The target is a bacterial Death on curing (Doc)-like protein, named after the toxin of the Phd-Doc toxin-antitoxin pair. Its binding site is mostly helical, with hydrophobic side chains bordered by charged residues and loops.

Target sequence: MNEPTWLTEQMVLAIHEDLISQYGGLSGVRDSPLLAASLARPQHRFSYQSEVSLWELAAAYCFALCKNHPFVDGNKRTAFMAMYIFLGLNGYGFNAPEPEIVLVMEGLASGEIDENALHVWLEKYADKLL

The binder is a 125-residue nanobody that starts as: EVQLVESGGGVVQPGGSLRLSCAASGFTSLSFQMYWYRQAAGIERELIAYIVLGDKTNYVDSVKGRFTISRDNSENTMYLQMNSLRAEDTGLYYCARPGPSMSSGFSFLGIVFHWGQGTLVTVSS

The two are predicted to dock like this:
């Protein structure tokens, strides 16, 4: 695949702050090195895998942010929205039923759902926007 | 609570221009994706343009080069500059903003779209 448009740290910080402002919670980055590592994960996979999908890269963002917990609060919601916005940057919407989103994100947080299962689920519900 | 209000619609001749505004209130940032949709009579609402973080933009082919989406986060407002208008651009124009649906306990519930009421654009001679 062609190189996608990546999320920057500034973008992810903006997503997190907006979510905290709109829905509540404690602001702030808990672990800046883990935030950087989380955001590097998809770019690293792109660099070292000859056949990587957009869905695998989106899943890498969501998985890393959810599991590494780089923020004081709101890591799960930030992980999902970062993935959602990454898809939008690259021309895709995401239209999964609300109950499935809840189950998938809870399963990701508990470890019941792995990164591979996540990207398969993303591909199922991603639709080209234009 | 997020509210979206479109304005700037009106009657214009073919080849004319209009600038639509989408004023957002309820929170401080337009950091999420923001969309422009339009609805012609008897047709389903269609996505025509969107803007994402970093001000990256995308457009349906029929409006590329004629329409420009932008936003001003300091005014909490998104814009659609429409040039070289055609009769087929007639319709009701909506802005939309997706966001997470959250419970009172901050449990993530899904994605919800916030919609404006729309602003009417009529292109006729």
């Amino acid at each position: 695949m062609n190189e996608p448009t990546w999320l920057t740290e500034q973008m992810v910080l903006a997503i997190h702050e907006d979510l905290i402002s709109q829905y509540g919670g404690l602001s702030g980055v808990r672990d800046s090195p883990l935030l950087a590592a989380s955001l590097a994960r998809p770019q690293h996979r792109f660099s070292y895998q000859s056949e990587v999908s957009l869905w695998e890269l989106a899943a890498a963002y969501c998985f890393a942010l959810c599991k590494n917990h780089p923020f004081v609060d709101g890591n799960k919601r930030t992980a999902f929205m970062a993935m959602y916005i990454f898809l939008g940057l690259n021309g895709y919407g995401f239209n999964a039923p609300e109950p499935e989103i809840v189950l998938v994100m809870e399963g990701l947080a508990s470890g019941e759902i792995d990164e591979n299962a996540l990207h398969v689920w993303l591909e199922k519900y991603a639709d080209k926007l234009l | 609570e997020v509210q979206l209000v479109e304005s700037g619609g009106g009657v214009v001749q073919p080849g004319g221009s209009l600038r639509l505004s989408c004023a957002a209130s309820g929170f401080t940032s337009l950091s999420f994706q923001m969309y422009w949709y339009r609805q012609a009579a008897g047709i389903e609402r269609e996505l025509i343009a969107y803007i994402v973080l970093g001000d990256k933009t995308n457009y349906v082919d029929s409006v590329k080069g004629r329409f420009t989406i932008s936003r001003d986060n300091s005014e909490n407002t998104m814009y659609l500059q429409m040039n070289s208008l055609r009769a087929e651009d007639t319709g009701l124009y909506y802005c939309a903003r997706p966001g997470p649906s959250m419970s009172s306990g901050f449990s993530f519930l899904g994605i919800v779209f916030h919609w404006g009421q729309g602003t009417l654009v009529t292109v006729s001679s």

Numbering runs sequentially along each chain and follows no antibody scheme. Structures and outcomes alike come from computation, with no assay behind them. Each mutant is built on the template, the best binder so far, and all mutations are in the binder.

## Mutant 1: positions 31, 50, 52 and 110

With lysine in place of Ser31, phenylalanine in place of Tyr50, tyrosine in place of Val52 and glutamine in place of Gly110, the model predicts greatly impaired binding. In the template, Tyr50 hydrogen-bonds to the backbone of target Gly88, and Val52 meets target Leu89. Phenylalanine lacks the bonding hydroxyl and the other three mutations add bulk, but the mutant cannot be placed reliably, so the cause stays open.

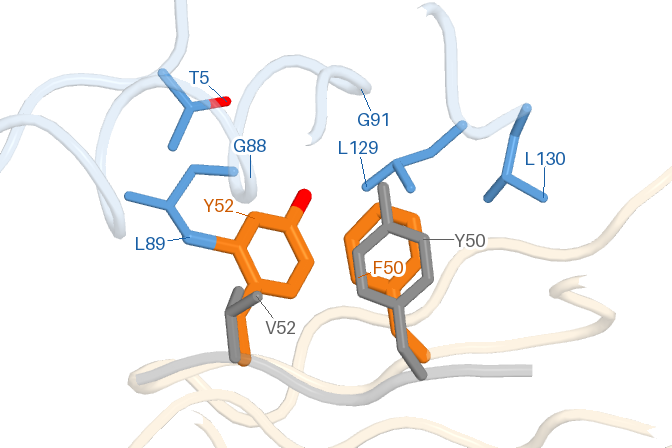
Phenylalanine in place of Tyr50 and tyrosine in place of Val52, with old side chains gray, new ones orange, and target residues, including Gly88, Leu89 and Leu129, blue. In every panel, a dashed line is a polar contact in that particular model; the text follows the consensus of the predictions, so the two can differ.

## Mutant 2: position 111

With tyrosine in place of Ile111, the binder is expected to grip far more loosely than the template. This CDR3 isoleucine nestles against target Phe80, Met81 and Tyr84, whereas tyrosine keeps only Phe80. Binder Pro100 also loses target Met81, suggesting that the larger ring fits poorly and unsettles its neighbours.

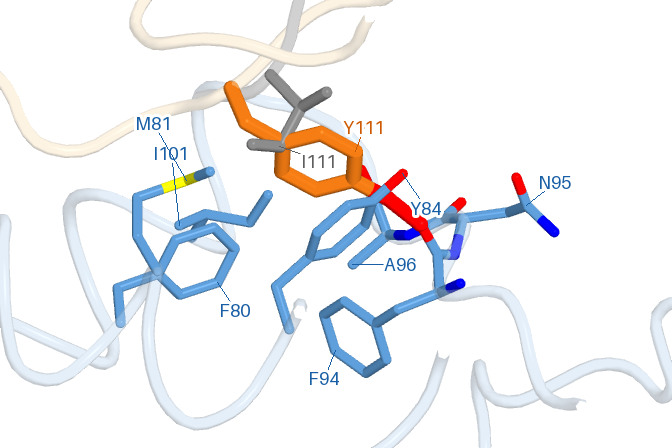
Tyrosine in place of Ile111, beside target Phe80, Met81 and Tyr84.

## Mutant 3: positions 27 and 50

Checked in silico, threonine in place of Phe27 with glutamine in place of Tyr50 looks like a major downgrade. Position 27 in CDR1 now only grazes target Gln22. Gln50 in CDR2 keeps target Leu130 but loses Leu129 and the Gly88 hydrogen bond. Either loss of aromatic surface could be responsible.

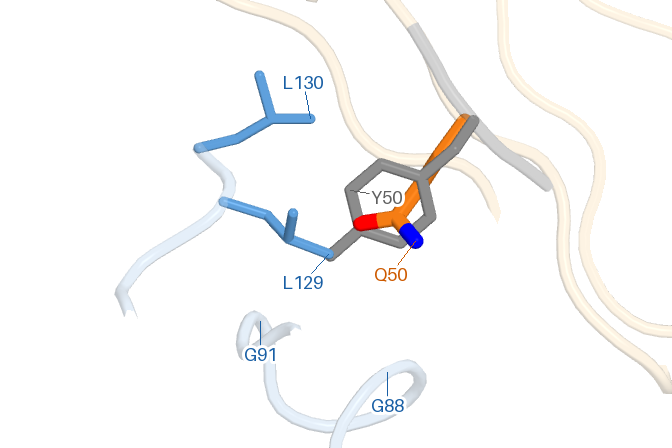
Glutamine in place of Tyr50, near target Gly88, Leu129 and Leu130.

## Mutant 4: positions 32 and 50

With histidine in place of Phe32 and tryptophan in place of Tyr50, the nanobody is predicted to become a much weaker binder. The template's Phe32 lies among target Ile15, Asp18, Leu19, Met81 and Ile85. Histidine may be too polar for this mostly hydrophobic patch, or tryptophan too large at position 50, but there is no dependable pose to check.

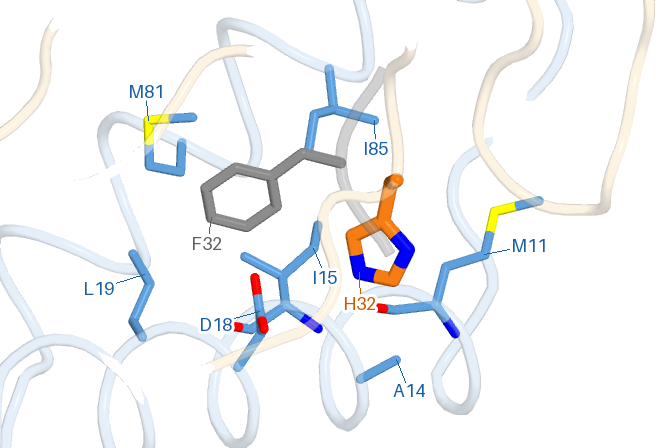
Histidine in place of Phe32, laid onto the template's pose among target Ile15, Leu19, Met81 and Ile85.

## Mutant 5: position 108

The mutant with isoleucine in place of Phe108 performs on par with the template in the model. Isoleucine reaches the same target residues, Arg77, Phe80 and Ile101, so this CDR3 position does not seem to need a ring. The mutation is not kept.

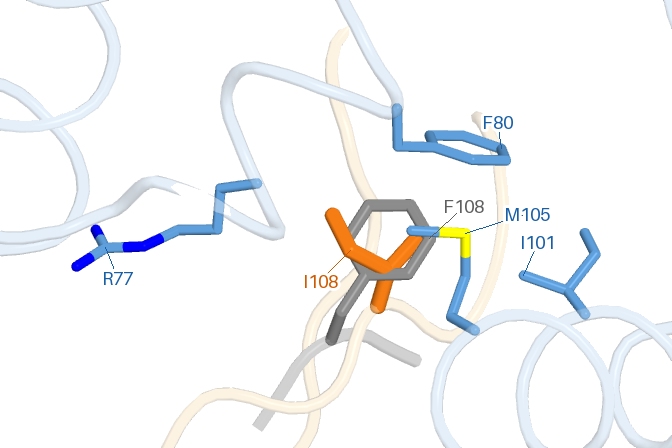
Isoleucine in place of Phe108, beside target Arg77, Phe80 and Ile101.

## Mutant 6: positions 106 and 108

With glycine in place of Phe106 and methionine in place of Phe108, computed binding is about as strong as the template's. Position 106 gives up target Tyr23, while Met108 holds target Arg77 and Phe80 but loses Ile101. The Phe106 ring may be dispensable because binder Pro100 and Met102 also cover that tyrosine. The template is unchanged.

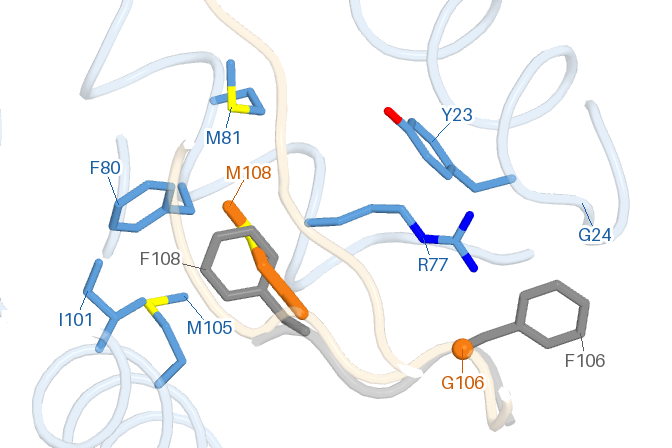
Methionine in place of Phe108 and glycine in place of Phe106, near target Tyr23, Arg77 and Phe80.

## Mutant 7: positions 50 and 53

For asparagine in place of Tyr50 and lysine in place of Leu53, the prediction is severely impaired binding. In the template, both CDR2 residues cover hydrophobic surface: Tyr50 on target Leu129 and Leu130, and Leu53 on target Met11 and Ile15. A short amide and a charged side chain plausibly suit these patches badly, though no trustworthy pose emerges.

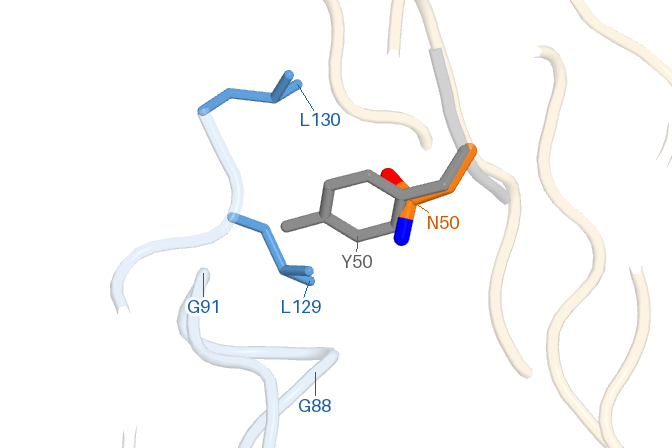
Asparagine in place of Tyr50, laid onto the template's pose near target Gly88, Leu129 and Leu130.

## Mutant 8: positions 27 and 50

Given tyrosine in place of Phe27 and asparagine in place of Tyr50, the binder's predicted grip is far looser than the template's. Tyr27 leaves target Gln22, and Asn50 loses target Leu129 and the Gly88 hydrogen bond. As in mutant 3, binder Phe32 also loses target Met81. Every mutant lacking Tyr50 fares badly, which implicates it, although none changes it alone.

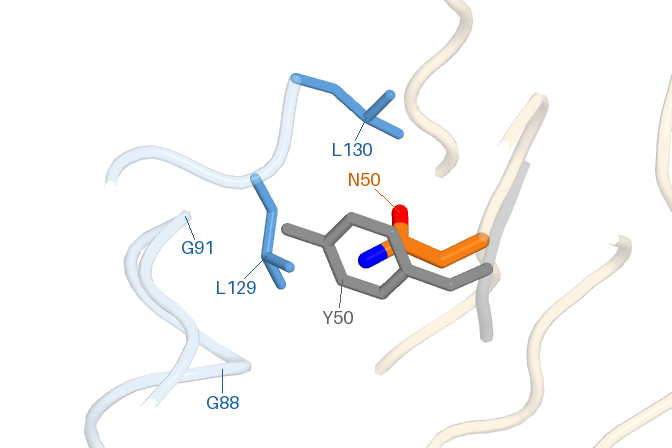
Asparagine in place of Tyr50, with target Gly88, Leu129 and Leu130.

## Mutant 9: positions 33 and 108

Histidine in place of Gln33 and leucine in place of Phe108 make a tighter binder in the model. Where Gln33 simply rests on target Ile85, His33 also hydrogen-bonds to its backbone and reaches target Gly88 and Leu89. Leu108 keeps target Phe80 and trades Arg77 and Ile101 for Met105. The richer CDR1 contacts are a plausible explanation, but neither mutation is isolated. Both enter the template.

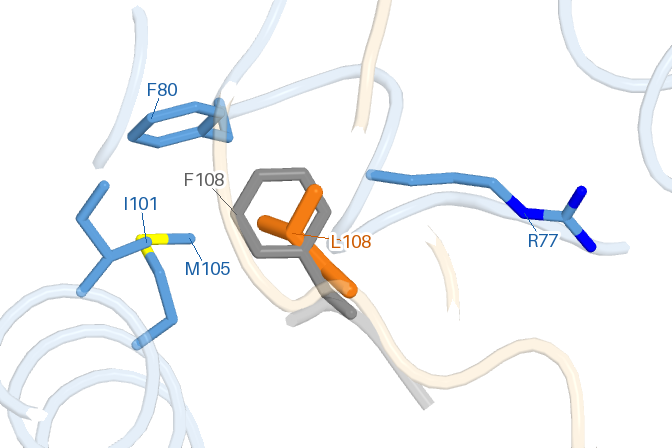
Leucine in place of Phe108, among target Arg77, Phe80, Ile101 and Met105.

## Mutant 10: positions 53 and 107

With isoleucine in place of Leu53 and arginine in place of Ser107, the mutant is predicted to outperform the template. Ile53 retains target Met11 and Ile85 and adds Leu89. Ser107 has no stable partner, whereas the long, positive arginine forms a salt bridge with target Glu106. Either could contribute, and both are carried forward.

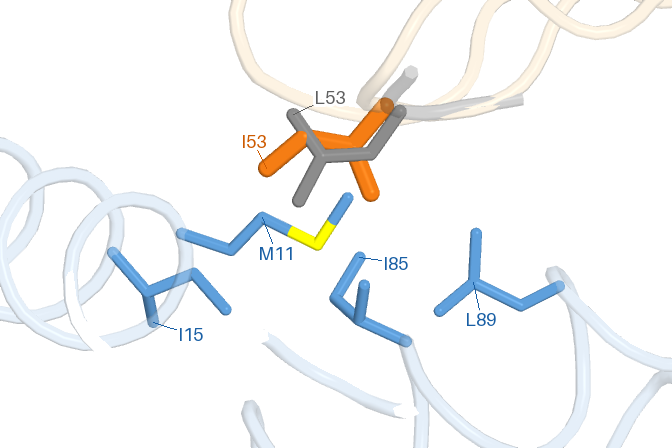
Isoleucine in place of Leu53, beside target Met11, Ile85 and Leu89.

## Mutant 11: position 107

In silico, valine in place of Arg107 looks like a wash. The salt bridge to target Glu106 disappears and valine finds no lasting partner, while binder Leu109 picks up target Glu98. The bridge seems to add little, hinting that Ile53 matters more in mutant 10. The template keeps Arg107.

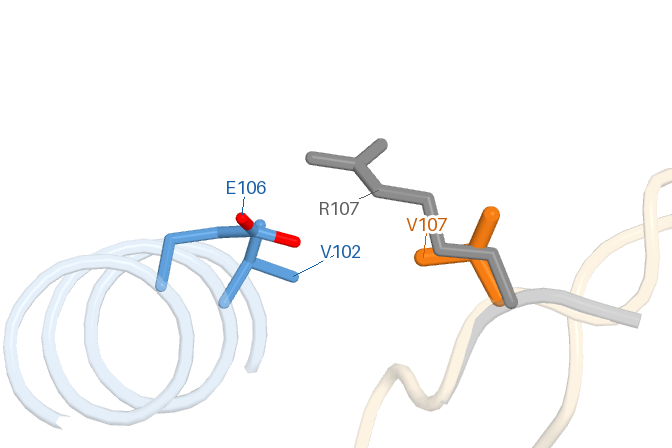
Valine in place of Arg107, near target Val102 and Glu106.

## Mutant 12: positions 101, 106, 111 and 113

With phenylalanine in place of Ser101, tyrosine in place of Phe106, proline in place of Ile111 and tyrosine in place of Phe113, modelled binding is far weaker than the template's. Position 101 loses its hydrogen bond to target Glu98, position 106 leaves target Tyr23, and position 113 still only brushes target Tyr84. Pro111 loses target Met81, as do binder Phe32 and Pro100. Disturbed central packing is a likely cause, though four mutations cannot be disentangled.

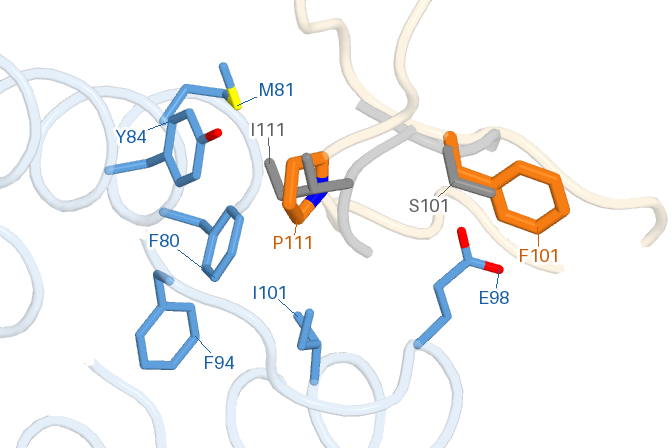
Proline in place of Ile111 and phenylalanine in place of Ser101, near target Phe80, Met81, Tyr84 and Glu98.

## Mutant 13: positions 108 and 110

The model reports impaired binding for phenylalanine in place of Leu108 with lysine in place of Gly110. Position 108 still meets target Phe80. Lys110 leans on target Glu98 without forming a salt bridge, and binder Ser101 loses its hydrogen bond to that glutamate. Lysine may crowd the loop, or the restored phenylalanine may undo part of mutant 9's gain.

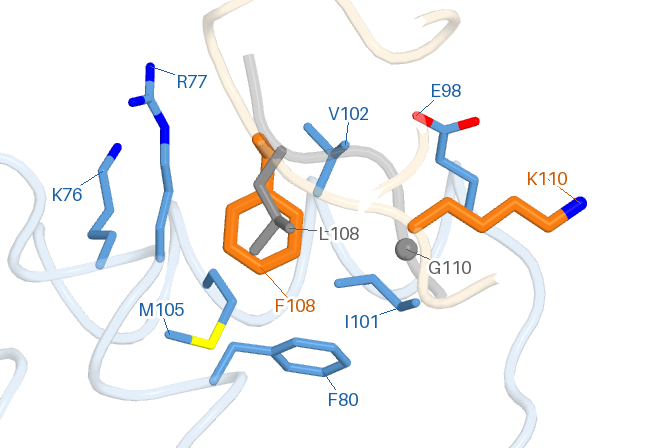
Phenylalanine in place of Leu108 and lysine in place of Gly110, near target Phe80, Glu98 and Ile101.

## Mutant 14: position 58

With glutamate in place of Asn58, the binder is expected to grip about as tightly as the template. Both side chains merely skim target Leu130, so the new charge in CDR2 probably has little to act on. Asn58 stays.

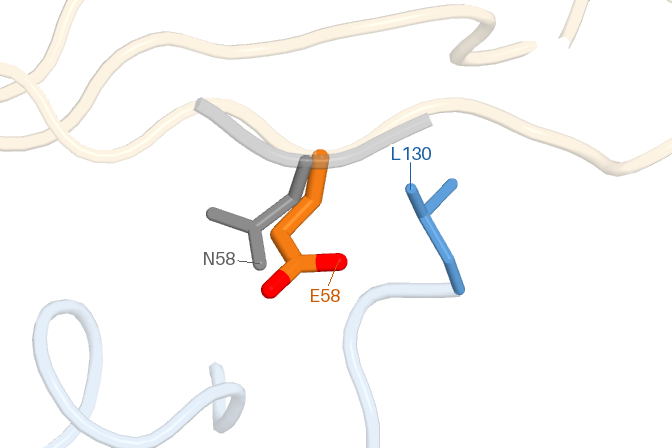
Glutamate in place of Asn58, beside target Leu130.

## Mutant 15: positions 33 and 111

Methionine in place of His33 and proline in place of Ile111 yield a much weaker predicted binder. Met33 cannot make histidine's hydrogen bonds to the backbone of target Ile85 and Leu89. Pro111 loses target Phe80 and Tyr84 and scarcely reaches Met81. The binder shifts on the target, perhaps because two anchors loosen together.

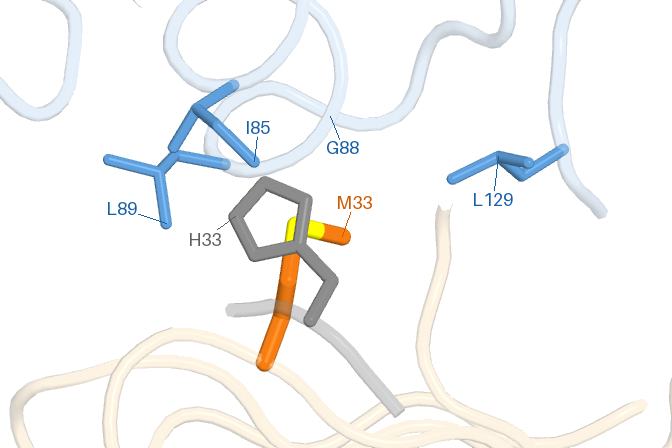
Methionine in place of His33, near target Ile85, Gly88 and Leu89.

## Mutant 16: position 100

The mutant with leucine in place of Pro100 performs better than the template in the prediction. Leucine preserves the packing against target Leu19, Tyr23 and Met81, and its backbone still hydrogen-bonds to that tyrosine. It also reaches target Arg77, so the longer hydrophobic side chain probably fills this space more completely. Leu100 joins the template.

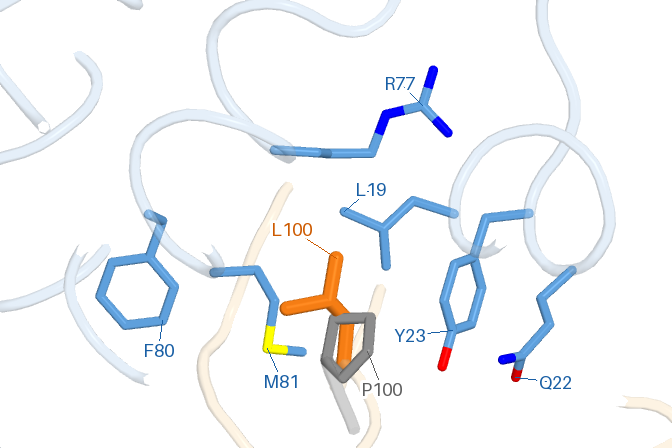
Leucine in place of Pro100, among target Leu19, Tyr23, Arg77 and Met81.

## Mutant 17: positions 53, 56, 101 and 102

With methionine in place of Ile53, arginine in place of Lys56, lysine in place of Ser101 and leucine in place of Met102, computed binding is stronger than the template's. In CDR2, Met53 keeps target Met11 and exchanges Leu89 for Ile15 and Ile85. Arg56 retains the hydrogen bond to target Thr5 and adds one to the backbone of target Leu89.

In CDR3, Lys101 replaces a hydrogen bond to target Glu98 with a salt bridge, while Leu102 covers target Tyr23 and Arg77 as methionine does. The backbone of binder Phe106 also gains a hydrogen bond to target Arg77. Longer positive side chains may help by reaching new partners, but no mutation can be singled out. All four are kept.

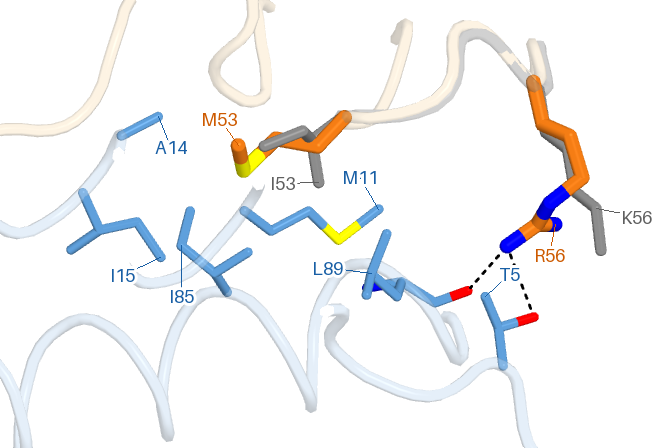
Methionine in place of Ile53 and arginine in place of Lys56, near target Thr5, Met11, Ile15, Ile85 and Leu89.

## Mutant 18: position 109

Checked computationally, proline in place of Leu109 looks like a downgrade. Leucine lies against target Glu98, whereas proline only grazes target Ile101. The backbone hydrogen bond from binder Phe106 to target Arg77 also disappears, suggesting that proline's rigid ring reshapes CDR3. Leu109 stays.

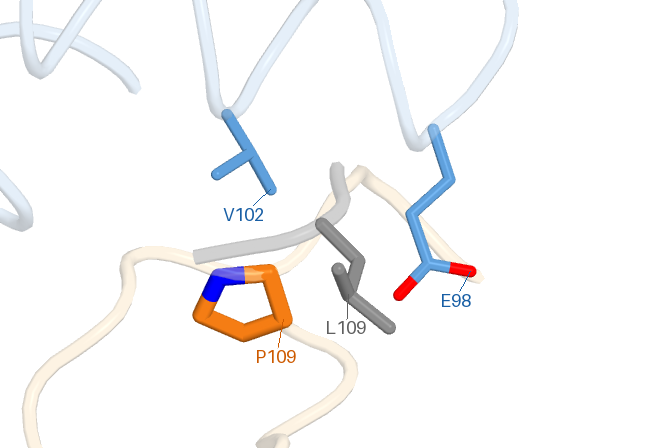
Proline in place of Leu109, near target Glu98 and Val102.

## What the predictions favor

The best design is mutant 17, which builds on mutants 9, 10 and 16 and is predicted to bind far better than the start, with a confidently modelled interface.

Final sequence: EVQLVESGGGVVQPGGSLRLSCAASGFTSLSFHMYWYRQAAGIERELIAYIVMGDRTNYVDSVKGRFTISRDNSENTMYLQMNSLRAEDTGLYYCARPGLKLSSGFRLLGIVFHWGQGTLVTVSS

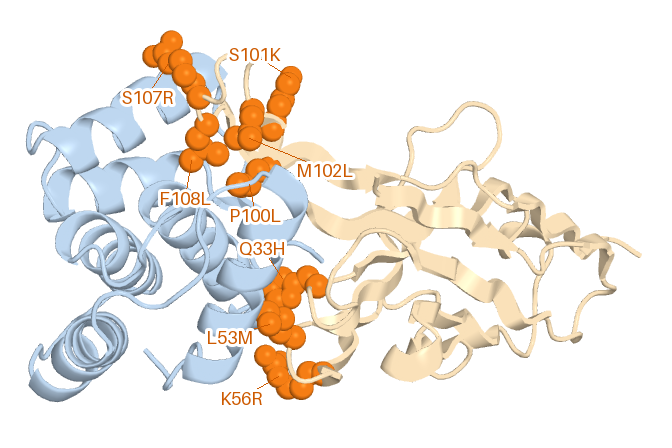
The final complex, with the target pale blue, the binder pale orange, and side chains that differ from the start as orange spheres.

The predictions favor a hydrophobic centre over target Leu19, Tyr23, Phe80, Met81 and Tyr84. Single mutations give the clearest support to aliphatic side chains here, leucine at binder position 100 and isoleucine at 111. Contacts and combined mutations also point to phenylalanine at 32, tyrosine at 50 and a nonpolar residue at 53, while 108 accepts several hydrophobic side chains.

Around that centre, the favored design bonds to the target's backbone through His33 and Arg56, and pairs Lys101 with target Glu98. The binder's side chains at 58, 106 and 107 appear to matter less.

The predictions argue against tyrosine at 111 and proline at 109. Less directly, they also discourage proline at 111, replacing Tyr50, polar residues at 32 or 53, and long side chains at 110.